# A nanobody against an F5/8 type C domain-containing protein

The target is an F5/8 type C domain-containing protein from Pirellulaceae.

Target sequence: MRTHALTLAAVILCSTTAMLAADDEAKPLPDNSNGLIKEFPGKLKFTCSSYWPTWGPEKAFDGNPVKSWFTARKDAAAFGTKPWVAVEFPQDVTVRRVTILANREPPWQIGYTILVGRLELLDAKGEVLFHRDDEVGGERMDMEVRPRKPIAGVRTVRFTSHKDEGDQNPYEDVAIGEMMVE

Starting nanobody, numbered sequentially like the target: QVQLVESGGGLAQAGGSLRLSCAASGRISSDFPIAWFRQPPGKEREFVAAGFWNGDRFYYADSVKGRFTISRDNAKNTVYLQMNSLKPEDTAVYYCAAIERPPDEDPGELSYWGQGTQVTVSS

The two are predicted to dock like this:
Amino acid sequence: MRTHALTLAAVILCSTTAMLAADDEAKPLPDNSNGLIKEFPGKLKFTCSSYWPTWGPEKAFDGNPVKSWFTARKDAAAFGTKPWVAVEFPQDVTVRRVTILANREPPWQIGYTILVGRLELLDAKGEVLFHRDDEVGGERMDMEVRPRKPIAGVRTVRFTSHKDEGDQNPYEDVAIGEMMVE
Amino acid sequence: QVQLVESGGGLAQAGGSLRLSCAASGRISSDFPIAWFRQPPGKEREFVAAGFWNGDRFYYADSVKGRFTISRDNAKNTVYLQMNSLKPEDTAVYYCAAIERPPDEDPGELSYWGQGTQVTVSS
Repeated sequence: MRTHALTLAAVILCSTTAMLAADDEAKPLPDNSNGLIKEFPGKLKFTCSSYWPTWGPEKAFDGNPVKSWFTARKDAAAFGTKPWVAVEFPQDVTVRRVTILANREPPWQIGYTILVGRLELLDAKGEVLFHRDDEVGGERMDMEVRPRKPIAGVRTVRFTSHKDEGDQNPYEDVAIGEMMVE
Repeated sequence: QVQLVESGGGLAQAGGSLRLSCAASGRISSDFPIAWFRQPPGKEREFVAAGFWNGDRFYYADSVKGRFTISRDNAKNTVYLQMNSLKPEDTAVYYCAAIERPPDEDPGELSYWGQGTQVTVSS
């Protein structure tokens, strides 16, 4: 019956997930060397609508698409809510591209997918500078957004699920593997 | 509360087949994801395949896709891993696992693992 979870990272007591990361058949990682996430080490603020304590919002931004952010139980569009995850930069940035990778975390690959979502680029006042709705759970299991012109003045990048598989797994949650911001 | 026992390992020739079994006892139910992992000699444990007990969708690691198949026998509370076209690289200790998060509490890492069964594939 959880409707809220802390927006800060929980203490991670790793066991099976650390073993799954080694030698697992993770999909090739996209090159994130030019990403804005890496430009502000220790200065980013990660937030979300909800999470399980060992799968907090920071997992969507850690450069590892097989370690995902997972929502809390019933925080899914399938149950009438709007699950979301976001990163806030310490200063205004110019965004040229956002790539969202669908959940690939073993053994949770089936039934936890966000199918359609909305990307929003927000200014320091929280006003929407740019948005795009698109499929993320398609064949490539990603969503790529390239505005025609770079979007300046961005403080927050937020992704929200509009359609997902949250009612197709016993934990009634959904996940995103990674969000890369360039 | 759940105990998992793997069986069916052994020695196989390259190109051969083996079928592993994972028998579960206790309260394992349709709510549990069921997965197979393996640990090759001198390497960390790696993911092989997964699905839900009552689901008909399965996910396979790329290295085994098309060669390995999960099936189950609900009456025996047992999951199988059919391994065809075996390669020396498939040599490993194979584990089945049932992973559960409490539905309304801190998820913790409630995991149930068998003790493993050795598979050795020679040329």

All structures here came from a model, and the effects on binding were predicted by scoring those interfaces rather than measured.

## CDR3 and the target's aromatic residues

The first mutant combined I99R and D104N in the binder's CDR3. Ile99 had rested against the target's Pro107 and Trp108, while Asp104 had no lasting partner. Predicted binding was greatly reduced. The model could not place the binder reliably, perhaps because a charged arginine suited that nonpolar patch poorly.

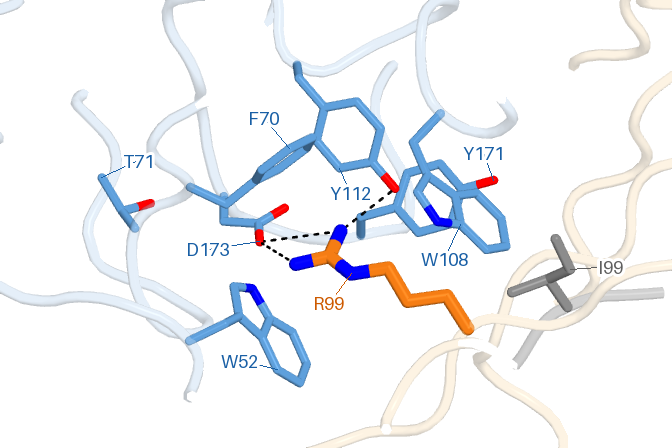
I99R near the target's Trp108 and Tyr112, with the old side chain gray, the new one orange and target residues blue. The close-ups each come from a single predicted structure, whose polar contacts are dashed; a bond that most other predictions lack is treated as absent in the text.

Next came R57L, R101I and P103N. Arg57 had touched the target's Ile110 and paired with Glu165. Arg101 had lain against the target's Trp52, Trp55 and Tyr171, with a salt bridge to Asp173, and Pro103 had grazed that same Trp52. This mutant was far inferior by the score and had no dependable binding geometry. Removing both salt bridges was a plausible cause.

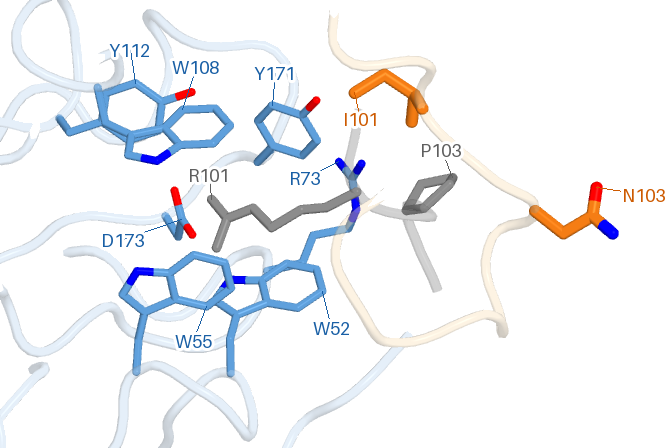
R101I and P103N overlaid on the earlier pose, near the target's Trp52, Trp55 and Asp173.

D31H changed a contact with the target's Pro170, and accompanying it, R101K shortened the side chain paired with Asp173. Predicted binding improved, making this the baseline. His31 still met Pro170. Lys101 kept the salt bridge, the aromatic contacts and a backbone hydrogen bond to Tyr171, and added the target's Trp108. The binder shifted, its Phe37 leaving the target's Leu20. Lysine may have fitted better, but neither substitution was tested alone.

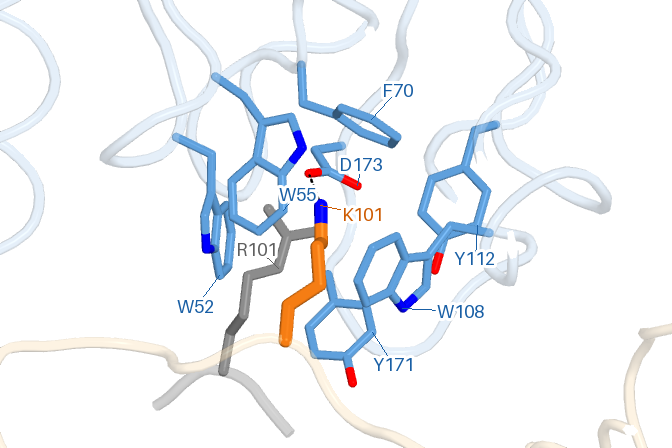
R101K among the target's Trp52, Trp55, Trp108, Tyr171 and Asp173.

## CDR1 and neighboring contacts

P33V altered a CDR1 proline that by then had no consistent target contact. This single substitution was predicted to improve binding greatly, and it was carried forward. Val33 settled against the target's Pro107 and Trp108, and the binder's His31 gained contact with Tyr171, including a backbone hydrogen bond. A small branched hydrocarbon probably suited those rings, and removing proline may also have freed the loop.

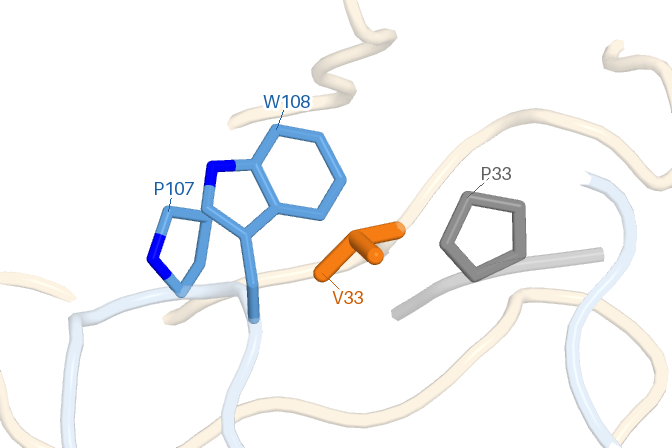
P33V beside the target's Pro107 and Trp108.

Y59A trimmed a tyrosine lying against the target's Gln109 and Ile110, while D104R reversed a charge now paired with the target's Arg73. Predicted binding was essentially unchanged, so the baseline stayed. Ala59 reached the same neighbors, and Arg104 touched the target's Pro53 and hydrogen-bonded to the backbone of Tyr51, possibly offsetting the lost salt bridge.

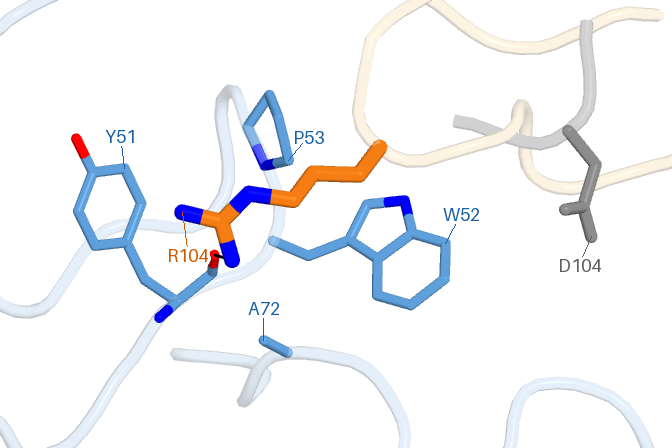
D104R near the target's Tyr51 and Pro53, with the old binder overlaid on the new pose.

Another mutant combined H31E, K101R and S111D. His31 had contacted the target's Pro170 and Tyr171, Lys101 had occupied the aromatic cluster, and Ser111 had no regular partner. Predicted binding held level, and none was kept. Glu31 added a salt bridge to the target's Arg73, Arg101 added contact with Phe70, and Asp111 stayed unengaged. The extra contacts brought no evident benefit.

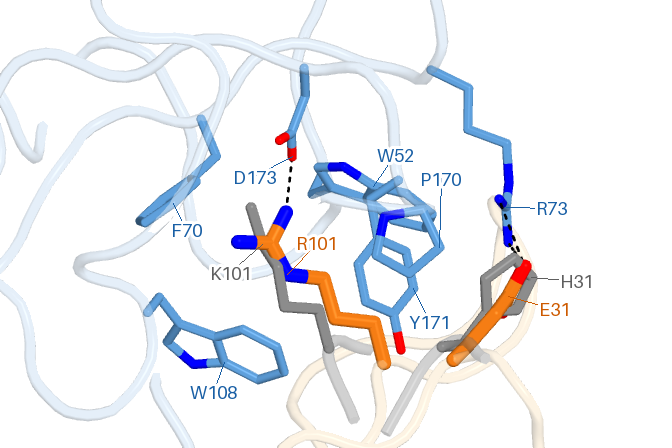
K101R and H31E near the target's Phe70, Arg73 and Tyr171, with the old binder overlaid on the new pose.

## CDR2 and the surface around Ile110

R57W and F58I changed adjacent binder residues. Arg57 had engaged the target's Ile110, Glu165 and Gln168, whereas Phe58 had only brushed Ile110. The pair was predicted to impair binding severely. No reliable complex emerged, plausibly because tryptophan could not replace arginine's charge pairing.

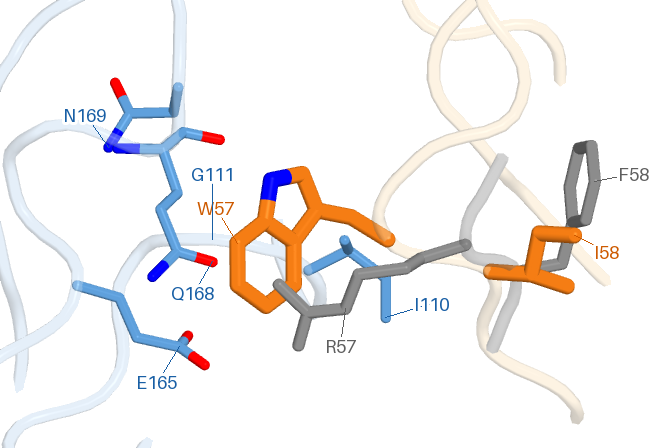
R57W and F58I overlaid on the earlier pose, near the target's Ile110, Glu165 and Gln168.

H31E returned alongside F52W and P107E. His31 had bordered the target's Pro170 and Tyr171, Phe52 had touched those plus Tyr112 and Asn169, and the binder's Pro107 had no steady partner. The combination was superior by the score and became the baseline. The binder's new Trp52 additionally reached the target's Trp108 and Ile110, hydrogen-bonding to the latter's backbone. Glu31 paired with Arg73, Glu107 skimmed Pro53 and Thr54, and Lys101 gained a hydrogen bond to Tyr112. Tryptophan's broader ring and NH donor offered an attractive explanation, though its contribution was not isolated.

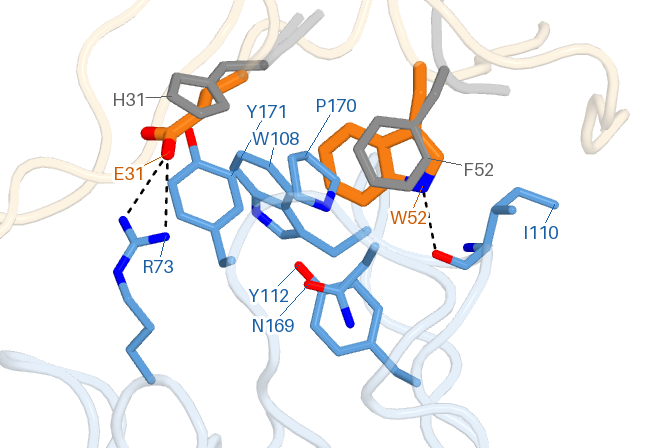
F52W and H31E among the target's Arg73, Trp108, Ile110 and Tyr171.

## Around binder position 101

V33I, K101L and D104E were tried together. Val33 had met the target's Pro107 and Trp108, Lys101 had linked to Asp173 and Tyr112, and Asp104 had grazed Pro53. Predicted binding was reduced. Ile33 kept valine's partners and Glu104 had none. Leu101 preserved the aromatic contacts but lost both side-chain polar links, suggesting that hydrocarbon alone was insufficient there.

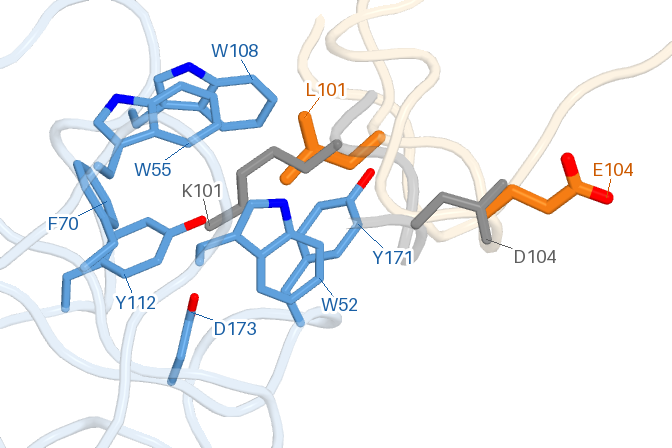
K101L and D104E, shown with the target's Trp55, Tyr112 and Asp173.

K101R, P102R and P103E replaced that lysine and two prolines that lightly touched the target's Trp52. Predicted binding hardly moved, and the baseline stood. Arg102 remained peripheral, while Glu103 met the target's Trp52 and paired with Arg73. Arg101 gained Phe70 but lost the Asp173 and Tyr112 links. Those links were therefore not indispensable, perhaps because the positive charge remained or the new salt bridge compensated.

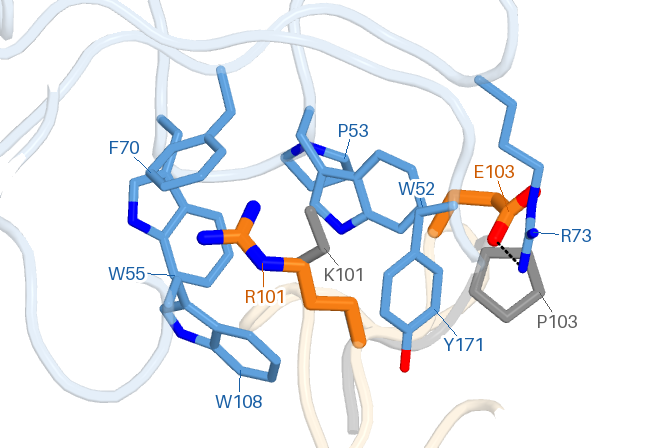
K101R and P103E near the target's Trp52, Phe70 and Arg73, with the old binder overlaid on the new pose.

W52K, K101L and P102M changed the binder's tryptophan spanning the target's Ile110 and Tyr171, its lysine paired with Asp173, and a marginally involved proline. Predicted binding fell sharply. The binder's placement became uncertain, probably because two extensive contacts were disturbed at once.

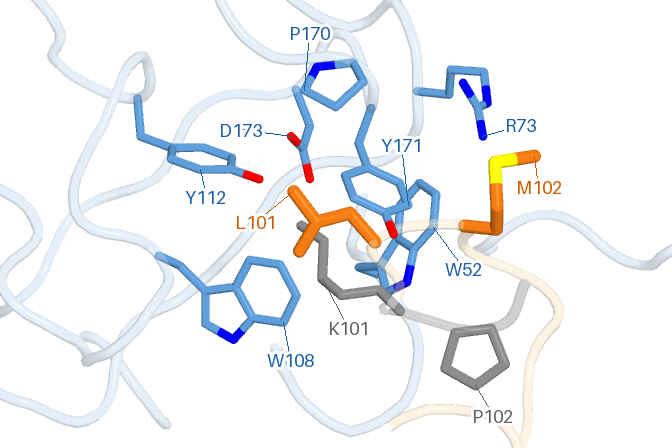
K101L and P102M overlaid on the earlier pose, near the target's Trp52, Tyr171 and Asp173.

## The flanks of the target's Pro107 and Trp108

A35M, R57T and E109P followed. Ala35 had just reached the target's Pro107, and Arg57 had paired with Glu165. The binder's Glu109 had lain against the target's Trp55 and Trp108, hydrogen-bonding to the latter, though close to the like-charged target Glu105. The mutant was far inferior by the score, with no trustworthy pose. Crowding at position 35 or lost polar bonds could have been responsible.

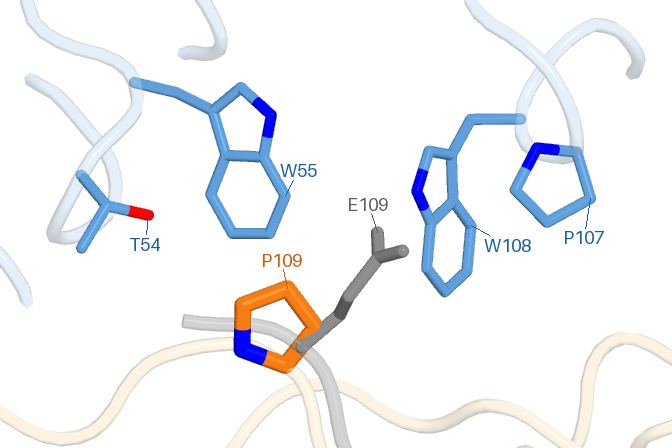
E109P overlaid on the earlier pose, beside the target's Trp55 and Trp108.

A35F and E109W put large rings in place of the alanine near the target's Pro107 and the glutamate bonded to Trp108. They were predicted to impair binding heavily. The model found no convincing arrangement, hinting at too little room or a need for the glutamate.

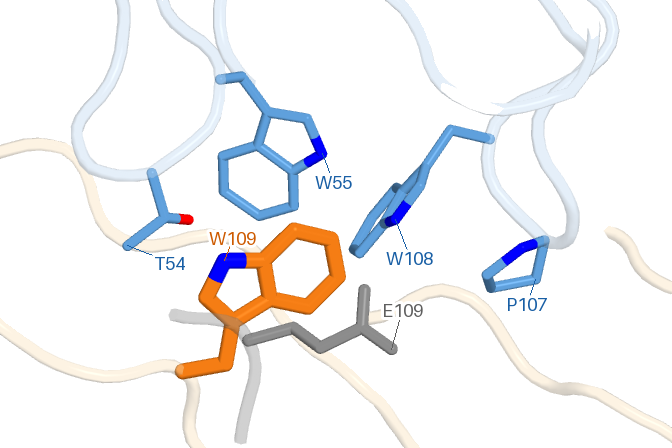
E109W overlaid on the earlier pose, near the target's Trp55, Pro107 and Trp108.

## Across the three binder loops

R57I, F58Y and K101L replaced the partners of the target's Glu165 and Asp173, plus the phenylalanine skimming Ile110. Predicted binding dropped steeply. The complex could not be modelled with confidence, again consistent with losing both positive charges.

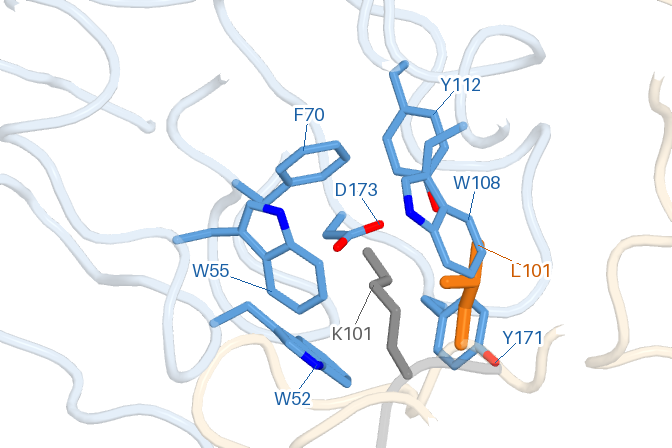
K101L overlaid on the earlier pose, among the target's Trp55, Tyr171 and Asp173.

E31Y changed the partner of the target's Arg73, and G108Q changed a glycine grazing Thr54 and Trp55. Predicted binding was about the same, so neither was adopted. Tyr31 touched the target's Arg73, Pro170 and Tyr171 without a salt bridge, and Gln108 found no stable partner. Position 31 apparently did not need a charge, although new contacts elsewhere may have compensated.

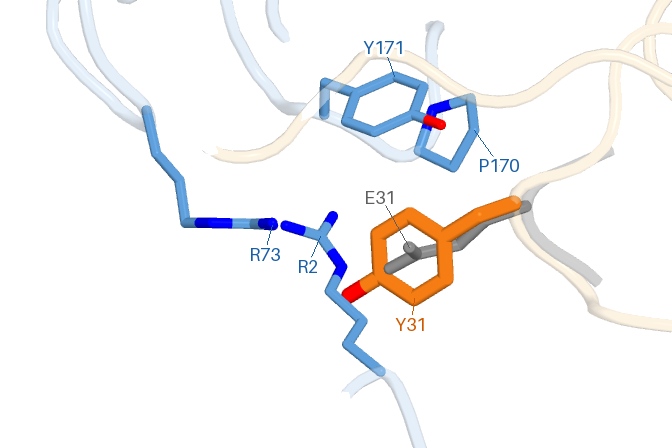
E31Y near the target's Arg73, Pro170 and Tyr171, with the old binder overlaid on the new pose.

P103S and G108L altered binder residues with only faint contacts, to the target's Trp52 and to Thr54 and Trp55 respectively. Predicted binding was effectively unchanged, leaving the baseline in place. Ser103 brushed the target's Pro53 and Leu108 made no lasting contact, suggesting tolerant edge positions.

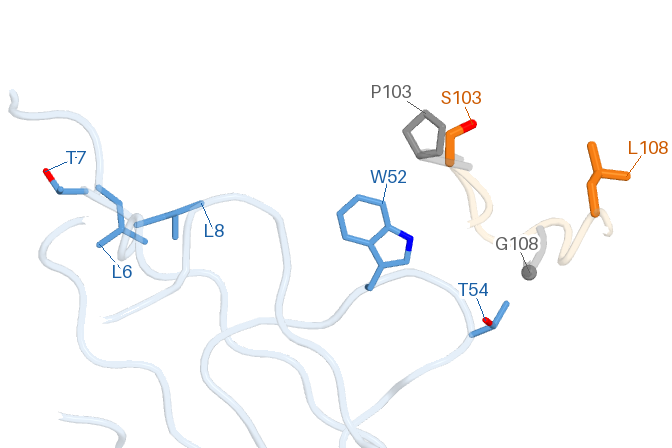
P103S and G108L, shown with the target's Trp52 and Thr54.

V33T, A50Y and E107I came together. Val33 and Ala50 had both met the target's Pro107, with Val33 also touching Trp108, while Glu107 had skimmed Pro53 and Thr54. Predicted binding was much reduced. Thr33 lost Trp108, Tyr50 reached the target's Pro106 and Pro107, and Ile107 was unengaged. The binder's Phe47 lost its contacts with those prolines and Gln109, so the bulky tyrosine may have displaced it.

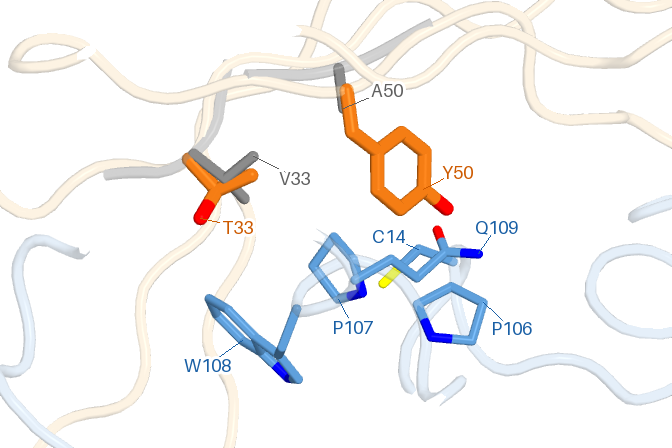
A50Y and V33T near the target's Pro106, Pro107 and Trp108, with the old binder overlaid on the new pose.

W52T, P103V and D106E replaced the binder's broadly engaged tryptophan and two residues grazing the target's Trp52 and Pro53. The result was far inferior by the score. Thr52 only brushed the target's Ile110 and Gln168, while Val103 and Glu106 made little or no contact. Losing the large ring was the likeliest cause.

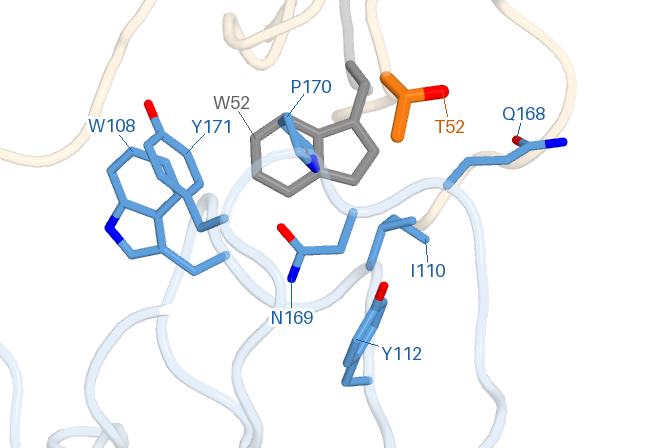
W52T near the target's Ile110, Gln168 and Tyr171.

## What this target wants from a binder

The best design carried D31E, P33V, F52W, R101K and P107E. Its interface was confidently modelled, and its predicted binding was greatly improved over the start.

Final sequence: QVQLVESGGGLAQAGGSLRLSCAASGRISSEFVIAWFRQPPGKEREFVAAGWWNGDRFYYADSVKGRFTISRDNAKNTVYLQMNSLKPEDTAVYYCAAIEKPPDEDEGELSYWGQGTQVTVSS

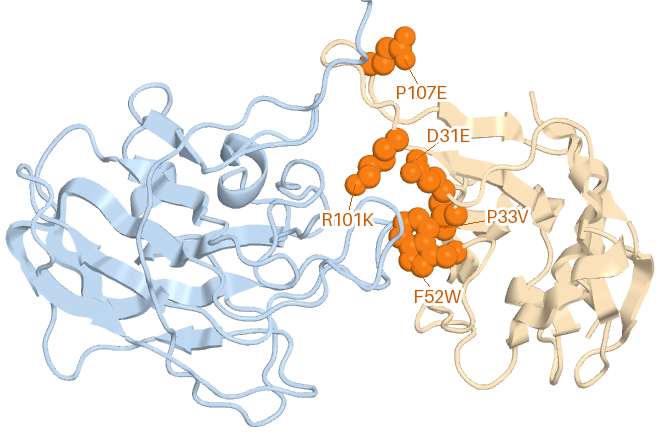
The final complex, with the target pale blue, the binder pale orange and changed side chains as orange spheres.

The predictions favor compact nonpolar side chains against the target's Pro107 and Trp108. Binder Val33 had the clearest support, with Ala50, Ile99 and Phe47 completing that patch. They also favor a large aromatic, preferably tryptophan, at binder position 52, and lysine or arginine at 101, amid the target's aromatic rings near Asp173. Binder Arg57, facing Glu165, and Glu109, against Trp108, look worth keeping, although neither was changed alone.

Binder positions 31, 103, 104 and 108 appear more forgiving, and an added salt bridge did not guarantee a gain. The predictions argue against bulk at 35 or 50, charge at 99, losing the ring at 52, and removing the positive charges at 57 and 101.